# Designing an antibody Fv against an archaeal transcription elongation factor

The target is a transcription elongation factor from an unclassified Candidatus Bathyarchaeota archaeon, or possibly one domain of it.

Target sequence: MGRKRQKVVKIIKKKLPDQYLCPNCGMNTVGIVLHPNEGLARIICSNCSLKQQFPVPENTGPVDAYCIFVDKYYGAQEPPKQ

Starting Fv, with VH and VL each numbered sequentially: VH: EVKLLESGPGLVQPSQTLSLTCTVSGFSLTSYDVSWVRQPPGKGLEWIAAIDIFGNTFYNSALKSRLSINRDTSKSQVFLKMNSLQTEDTAIYFCTRGEPVSDLAYWGPGTMVTVSS VL: DIQMTQSPPSLSASLGDKVTITCQASQDIYEELAWYQQKPGKAPRQLIRYTSKLDLGTPSRFSGSGSGRDFSFSISNVASEDIASYYCLQEYIGDTFGAGTKLEIK

Folding the sequences together gives this model.
């Protein structure tokens, strides 16, 4: 409970660098935005404007959020994730 | 205290270029996306362009060849240009701010642009 | 590009009625849909996001539902201040408004 100068700073990353393959347009232009205070992630494709938000577990990283997105995008036909 | 305010020429002639400015306050352009939406008199809303926190641009596909969106983050301004104006481009033009979970959350009052000879 | 078909283009209601407006997307947009109210001479106001999440200050008599391609917006107990045009917006790929629905009160 110590009193540090500034302890709780809500760090909200709006968008990570475009690194991921977009399943809609095929370009490597998907960025992941994490909203840990809301338990959400949102993907944004800077090429085709695909956007989708979805719940993610606590401490989910960008790669895991992207995998959750890909699973949702392909639905019931998606192969099992390892 | 989030505010957006559009400014523009009011009246323009066909074939000219429209230049609009959205001046924002109460937030940084590096933290929130800004979009443009237009509405012809008596008609519906049409989304036309956006610029995200990193400066990536997005355009309505039907208008893309005539549009350019840019910003000056130090002046808190977003700019829209539209080339080759025609009378059907007559509309109220709104700028809007997004939020993490929605694209068009806050709206300016709009500015009327009339394209007429 | 995603097309949004909004129905009806207009409707007339009595005070206290329940009205329902629909939007149909040309492809699956999951839950990435919002609803806007625009009163005459004013800028639009977001009422609902993510299909059914009421924005702060939206009265509880407004509701949204649906998923995939088919979405509904309802006003229970219509009041005179509900005279407006209403628009859906898909946010899944780009942004596309429905054509709008004008609500009049008899």
């Amino acid at each position: 409970m110590g009193r540090k100068r500034q302890k709780v700073v809500k760090i909200i990353k709006k968008k990570l660098p475009d690194q991921y393959l977009c399943p809609n347009c095929g370009m490597n232009t998907v960025g992941i935005v994490l909203h840990p205070n809301e338990g959400l992630a949102r993907i944004i494709c800077s090429n085709c404007s695909l956007k989708q938000q979805f719940p993610v577990p606590e401490n989910t990283g960008p790669v895991d959020a992207y995998c959750i997105f890909v699973d949702k995008y392909y639905g019931a036909q998606e192969p099992p994730k390892q | 205290e989030v505010k957006l305010l559009e400014s523009g020429p009011g009246l323009v002639q066909p074939s000219q270029t429209l230049s609009l400015t959205c001046t924002v306050s109460g937030f940084s352009l590096t933290s929130y996306d800004v979009s443009w939406v237009r509405q012809p008199p008596g008609k519906g809303l049409e989304w036309i362009a956006a610029i995200d926190i990193f400066g990536n641009t997005f355009y309505n596909s039907a208008l893309k060849s005539r549009l350019s969106i840019n910003r000056d983050t130090s002046k808190s301004q977003v700019f829209l240009k539209m080339n080759s104006l025609q009378t059907e481009d007559t509309a109220i033009y709104f700028c809007t701010r997004g939020e993490p979970v929605s694209d068009l959350a806050y709206w300016g009052p709009g500015t009327m642009v009339t394209v007429s000879s | 590009d995603i097309q949004m078909t909004q129905s009806p283009p207009s409707l007339s209601a009595s005070l206290g009625d329940k009205v329902t407006i629909t939007c149909q997307a040309s492809q699956d947009i999951y839950e990435e849909l919002a609803w806007y109210q625009q009163k005459p001479g004013k800028a639009p106001r977001q009422l609902i996001r993510y299909t059914s999440k009421l924005d702060l200050g939206t009265p509880s008599r407004f509701s949204g539902s649906g998923s995939g391609r088919d979405f509904s917006f309802s006003i229970s107990n219509v009041a005179s201040e509900d005279i407006a045009s209403y628009y859906c917006l898909q946010e899944y790929i780009g942004d596309t408004f429905g054509a709008g629905t004008k609500l009049e009160i008899k």

Every structure here is a computed model, and every binding outcome is a prediction drawn from those models, not a measurement.

Step 1. VL Y30F is predicted to behave as an improved binder. In CDR-L1, the tyrosine rests against target Q52. The phenylalanine keeps that contact and also reaches A76 on a target helix, as the Fv settles into a different position. Removing the hydroxyl plausibly suits the ring to a nonpolar neighbor like alanine. This variant becomes the reference.

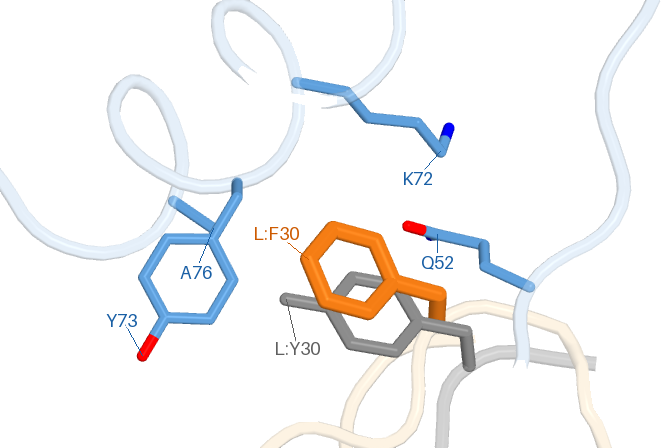
VL Y30F beside target Q52, K72, Y73 and A76, with the old side chain in gray, the new one in orange and target residues in blue. Each close-up shows one of several predicted models, with close polar atoms joined by dashes; the text counts only contacts that most of the models share.

Step 2. The variant with VH V101S and VL F30Y is expected to perform far worse than the reference. VH V101, in CDR-H3, only grazes target H35, E38, R42 and Q53, while serine there makes a backbone hydrogen bond to Q53. The Fv moves, and the restored VL Y30 touches target A76 but not Q52. Undoing step 1 probably accounts for some of the loss, though the serine may contribute. Neither mutation is kept.

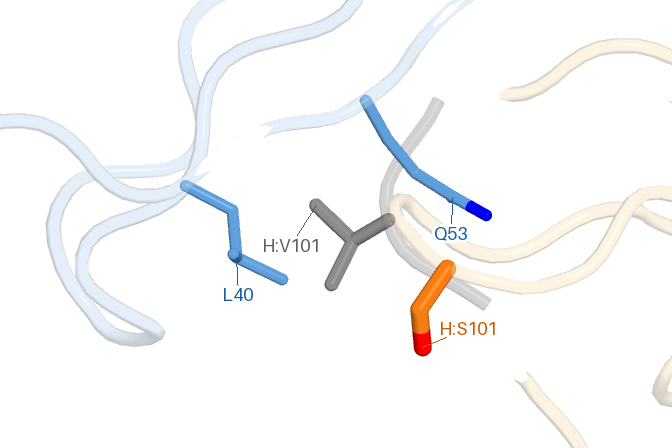
VH V101S near target L40 and Q53, with the old binder laid onto the new pose.

Step 3. On this prediction, VL F30L with VL D95V would make binding much weaker. The reference has VL F30 against target Q52 and A76, and VL D95, in CDR-L3, in a salt bridge with target K51. The variant cannot be placed reliably, so there are no new contacts to read. Valine cannot pair with a lysine's charge and leucine lacks the flat ring, so either could be responsible. Both are dropped.

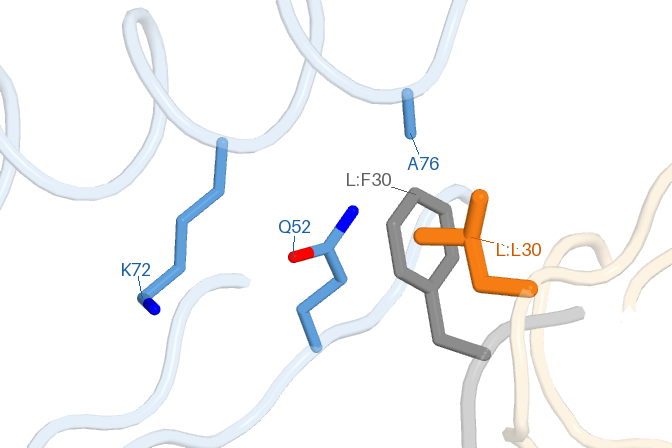
VL F30L with target Q52, K72 and A76.

Step 4. If VH T30I is made, the Fv should bind about equally well, according to the model. Neither threonine nor isoleucine at this CDR-H1 position holds a lasting contact with the target, although the docking changes. The added hydrophobic bulk seems to have nothing to lean on, and the reference stands.

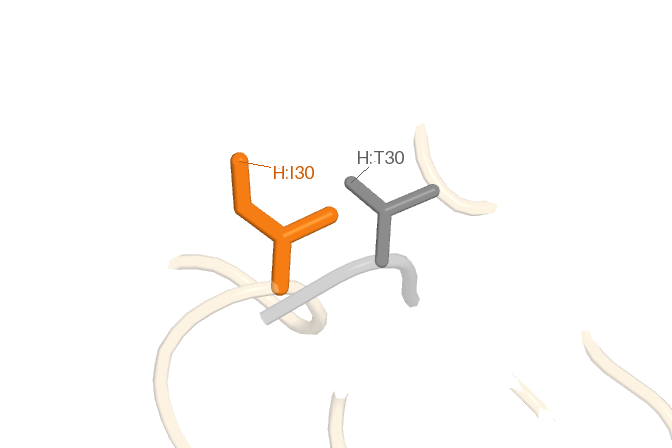
VH T30I, with no target residue close enough to draw.

Step 5. With VH Y32W and VL E32S, predicted binding falls short of the reference. The tryptophan reaches target H35, where the tyrosine had no steady partner. But VL E32 lay against target Q52 and hydrogen-bonded to the Q53 backbone, and serine does neither. As the Fv repositions, VL Y50 also loses its hold on Q53. Serine may be too short to reach this strand, though the pair cannot be separated. Neither carries forward.

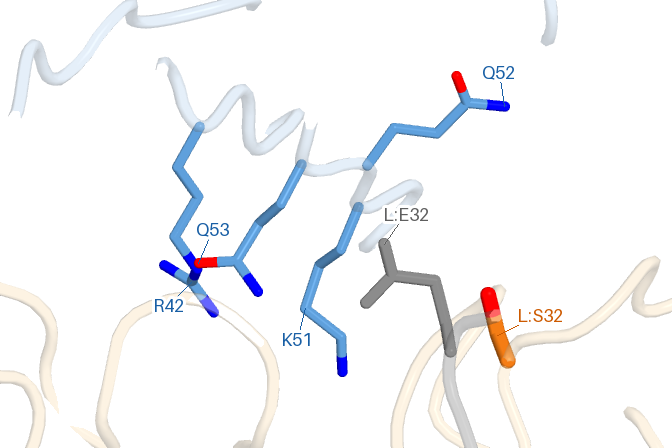
VL E32S with target R42, K51, Q52 and Q53.

Step 6. Introducing VL F30Y and VL E91Q sharply lowers the predicted affinity. The ring at VL 30 goes from sitting against target Q52 and A76 to merely brushing Q52 and Y73. In CDR-L3, VL E91 bonds to target K51 through its backbone, whereas glutamine only skims R42, K51 and Q53. Losing a negative charge near these basic residues may add to the cost of restoring the hydroxyl. The reference is unchanged.

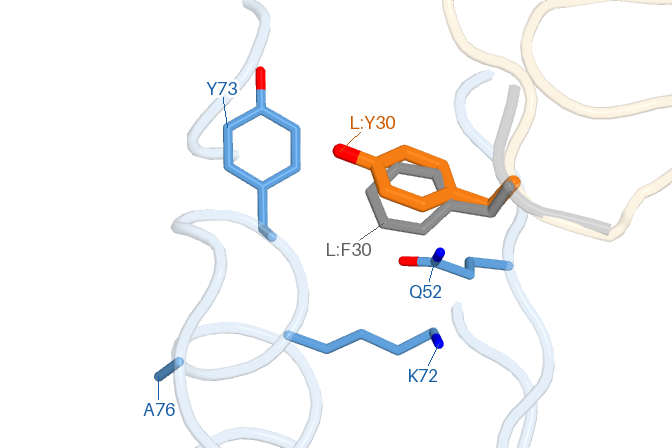
VL F30Y with target Q52, K72, Y73 and A76.

Step 7. VL Y92V is modelled as a severely compromised binder. This CDR-L3 tyrosine lies against target L50 and Q52, while its backbone pairs with that of K51, between them. With valine, the model finds no dependable binding arrangement. A small, branched side chain probably cannot cover both flanking residues and steady the backbone pairing, so the tyrosine stays.

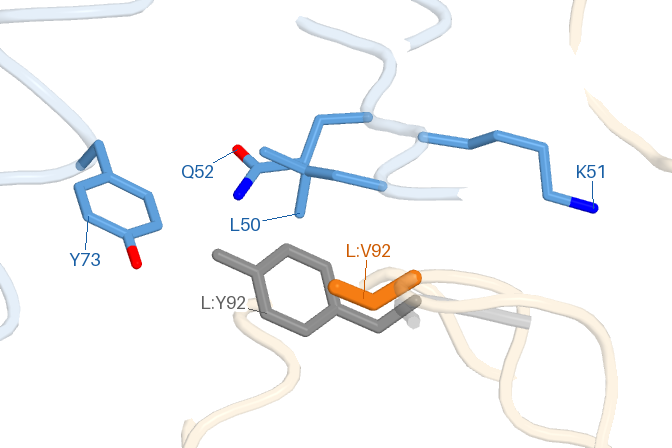
VL Y92V with target L50, K51, Q52 and Y73.

Step 8. The VH F58D and VL F30S variant is predicted to perform far below the reference. VH F58, in CDR-H2, covers target S46 and S49, and VL F30 covers Q52 and A76. With both rings replaced by small polar groups, no convincing complex emerges. Lost packing surface is a likely cause, but the blame cannot be divided. Both mutations are discarded.

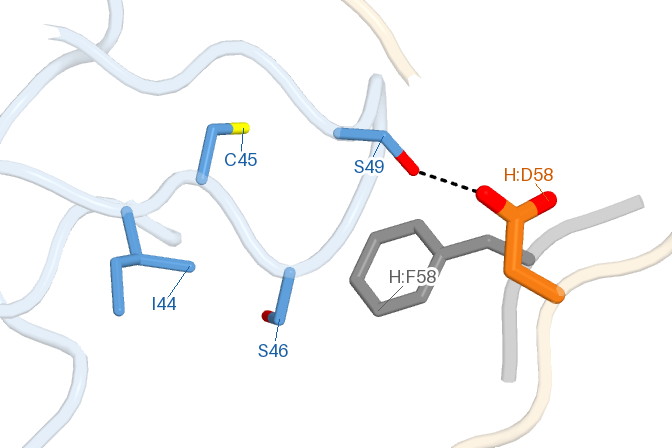
VH F58D with target I44, C45, S46 and S49.

Step 9. On this prediction, VH S31D with VH V101L would make binding stronger. VH 31, in CDR-H1, has no stable target contact as either serine or aspartate. At VH 101, the valine's glancing touches give way, in an adjusted pose, to leucine packing against target H35, R42 and Q53, plus a backbone hydrogen bond to Q53. The leucine's longer reach is the visible explanation, although aspartate could help by attracting a positively charged target. Both enter the new reference.

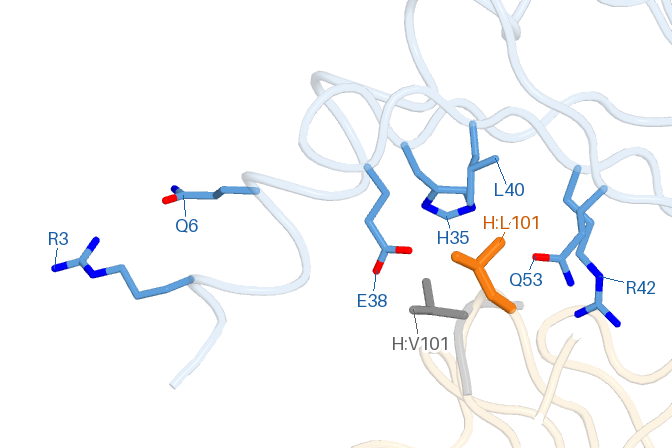
VH V101L with target R3, Q6, H35, E38, L40, R42 and Q53.

Step 10. If VL Y50S and VL I93L are made, the Fv is expected to bind worse. VL Y50, in CDR-L2, lies against target Q53 and bonds to its backbone. Serine still hydrogen-bonds to Q53, but the packing and the link to the backbone are gone. Leucine at VL 93 keeps the isoleucine's contact with target L50 and adds C48, and VH F54 picks up target P17. The lost tyrosine may outweigh those gains, and neither mutation is retained.

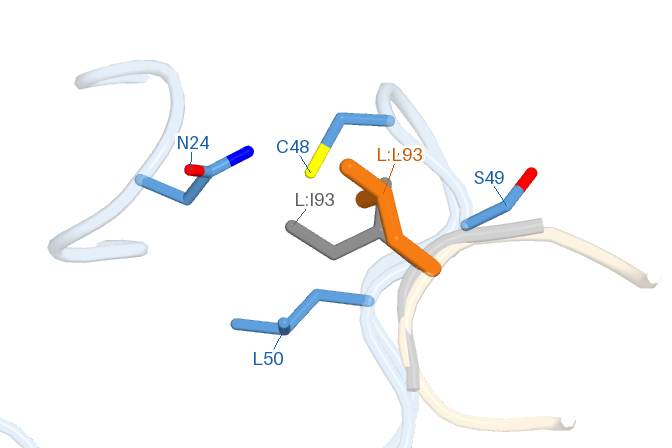
VL I93L with target N24, C48, S49 and L50.

Step 11. The variant carrying VH Y32E and VL E32T badly underperforms the reference in predicted binding. VH 32 has no steady contact before or after. Threonine at VL 32 still touches target Q52 but gives up the bond to the Q53 backbone, again suggesting insufficient reach. The Fv shifts, so VH D33 gains a salt bridge with target R42 and VH N56 meets S46, while VH P100 loses R42 and VH L101 loses both H35 and R42. The pair is set aside.

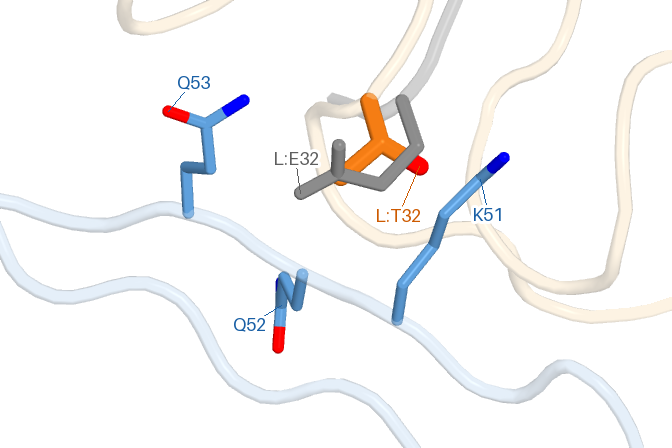
VL E32T with target K51, Q52 and Q53.

Step 12. Introducing VH N56Q and VL E32Q raises the predicted affinity. In CDR-H2, the asparagine hardly reaches target S46, while the longer glutamine hydrogen-bonds to it and rests against L16. VL Q32 keeps the glutamate's contacts with target Q52 and the Q53 backbone and adds a bond to the K51 backbone. An amide can donate as well as accept hydrogen bonds, which may suit an exposed strand. In the new orientation, VH T30 meets target K14, and VH D31 and D33 form salt bridges with K14 and R42, respectively. The CDR-H3 contacts lost in step 11 disappear here too, so their loss alone is unlikely to explain that result. Both glutamines join the reference and share the credit.

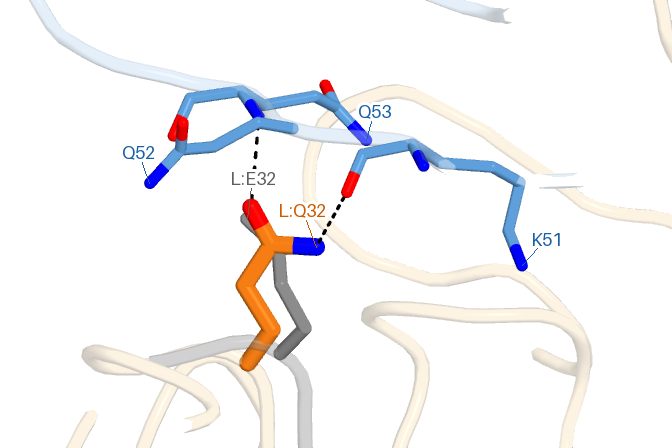
VL E32Q with target K51, Q52 and Q53.

Step 13. VL Y50L is predicted to be a much poorer binder. The tyrosine hydrogen-bonds to the backbone of target Q53, while leucine, with no polar group, makes no lasting contact. VH L101 and VL Q32 lose their own bonds to Q53 as well. New contacts from VH D103 to target K51 and from VL Q32 to Q52 evidently do not compensate. The tyrosine appears to support a wider network around Q53, and it stays.

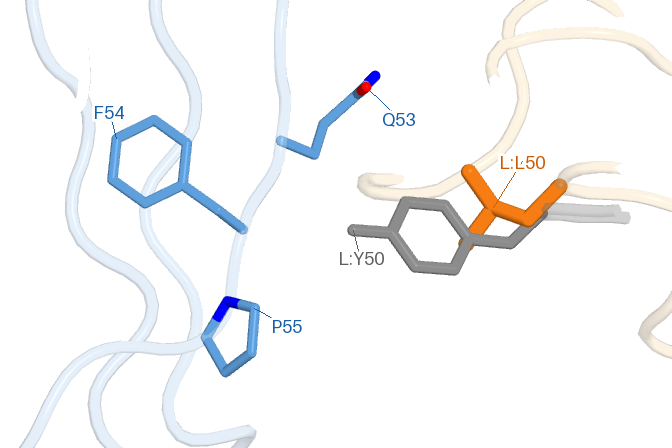
VL Y50L with target Q53, F54 and P55.

Step 14. The VH T30D and VH I53L variant is computed to perform on par with the reference. Aspartate loses the threonine's contact with target K14 and forms no salt bridge in its place. VH 53, in CDR-H2, trades a faint touch on K14 for faint touches on target R42 and I44, and VH Q56 settles against S46. Both mutated positions seem peripheral, and the reference stays as it is.

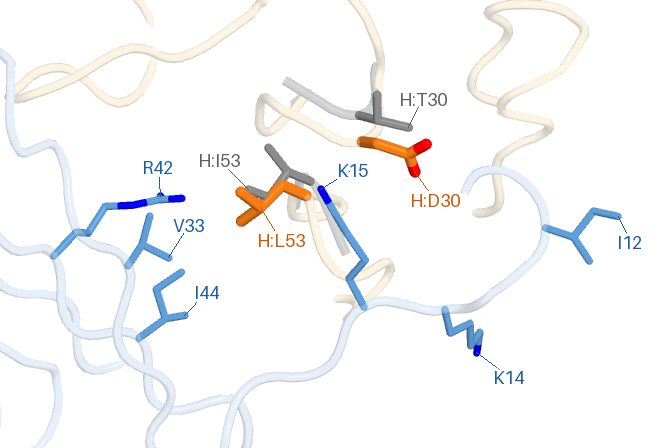
VH T30D and VH I53L with target I12, K14, K15, V33, R42 and I44.

Step 15. On this prediction, VL Y92W would make binding far weaker. Tryptophan keeps target Q52, bonds to it through the backbone and reaches K72 and Y73 on the helix, but gives up the tyrosine's L50 contact and backbone pairing with K51. VL Q32 also loses its bond to K51 and VH T30 leaves K14, while VH P100 gains L40. The larger ring probably pulls CDR-L3 out of line with the strand. Taken with step 7, this suggests a narrow size preference, and tyrosine remains.

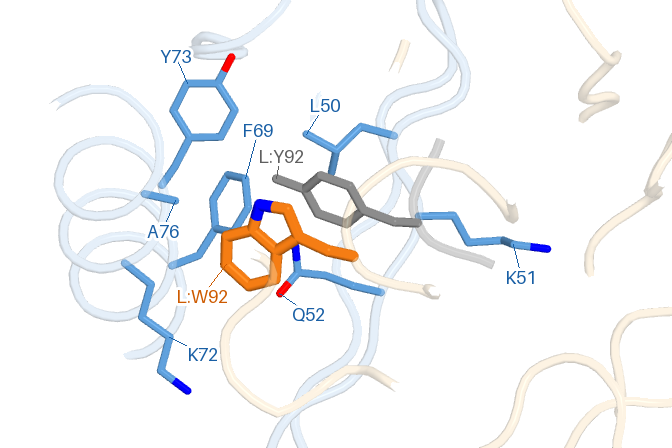
VL Y92W with target L50, K51, Q52, F69, K72, Y73 and A76.

Step 16. If VH F58L and VH L101D are made, the model expects the Fv to bind less well. Leucine at VH 58 touches the same target residues as phenylalanine: I44, S46 and S49. Aspartate at VH 101 only grazes target L40 and Q53, losing the leucine's packing and backbone bond. VL Q32 loses its Q53 bond and VL Y92 leaves Q52, though VH Q56 adds contacts with Q19 and S46, and VH P100 regains R42. A charge beside nonpolar L40 is the likelier culprit, but it is not tested alone. Neither mutation is kept.

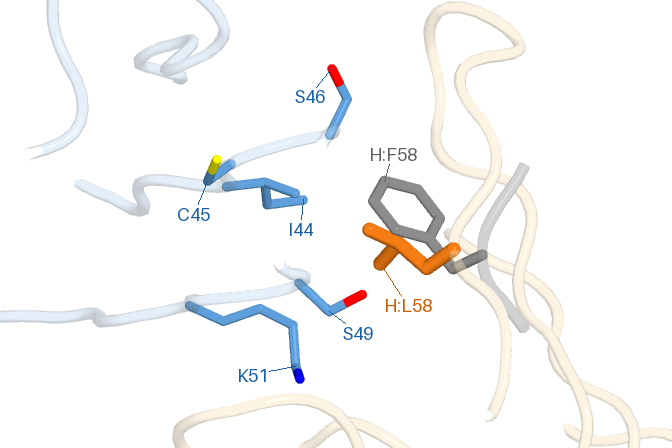
VH F58L with target I44, C45, S46, S49 and K51.

The best design overall comes from step 12 and combines VH S31D, N56Q and V101L with VL Y30F and E32Q. Its modelled interface is confident, and it is predicted to bind far better than the starting Fv.

Final Fv: VH: EVKLLESGPGLVQPSQTLSLTCTVSGFSLTDYDVSWVRQPPGKGLEWIAAIDIFGQTFYNSALKSRLSINRDTSKSQVFLKMNSLQTEDTAIYFCTRGEPLSDLAYWGPGTMVTVSS VL: DIQMTQSPPSLSASLGDKVTITCQASQDIFEQLAWYQQKPGKAPRQLIRYTSKLDLGTPSRFSGSGSGRDFSFSISNVASEDIASYYCLQEYIGDTFGAGTKLEIK

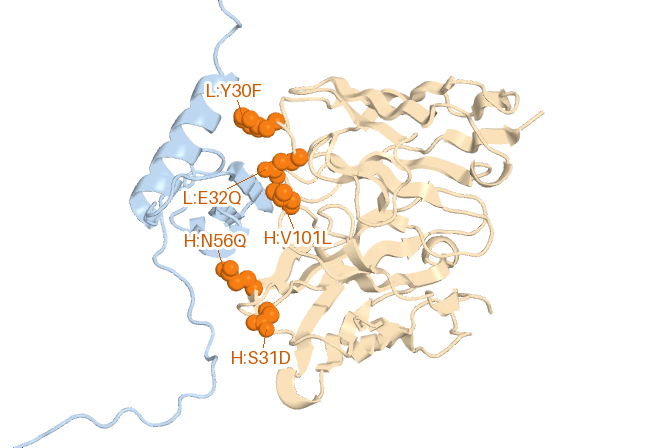
The whole final complex, with the target in pale blue, the binder in pale orange and the side chains that differ from the start as orange spheres.

The predictions favor a binder that follows the target strand from S49 to Q53 and satisfies its backbone. VL G94 and Y92 pair with it backbone to backbone, while VL Q32 and Y50 add hydrogen bonds. Tyrosine is preferred at VL 50 and 92, and a long polar side chain at VL 32.

Around that strand, the models favor phenylalanine at VL 30 against target Q52 and the helix, and leucine at VH 101 against L40 and Q53. In CDR-H2, F54 and F58 supply nonpolar surface, and Q56 reaches target L16 and S46. Acidic residues meet the target's positive charges, with VH D31 at K14, VH D33 at R42, and VH D103 and VL D95 at K51, although none is tested alone.

The clearest things to avoid are valine or tryptophan at VL 92, leucine at VL 50 and a return to tyrosine at VL 30. Paired mutations also caution against short side chains at VL 32, small polar ones at VH 101 and removing acidic residues from CDR-L3. VH 30 and 53 look tolerant, but the changes tried there bring no predicted gain.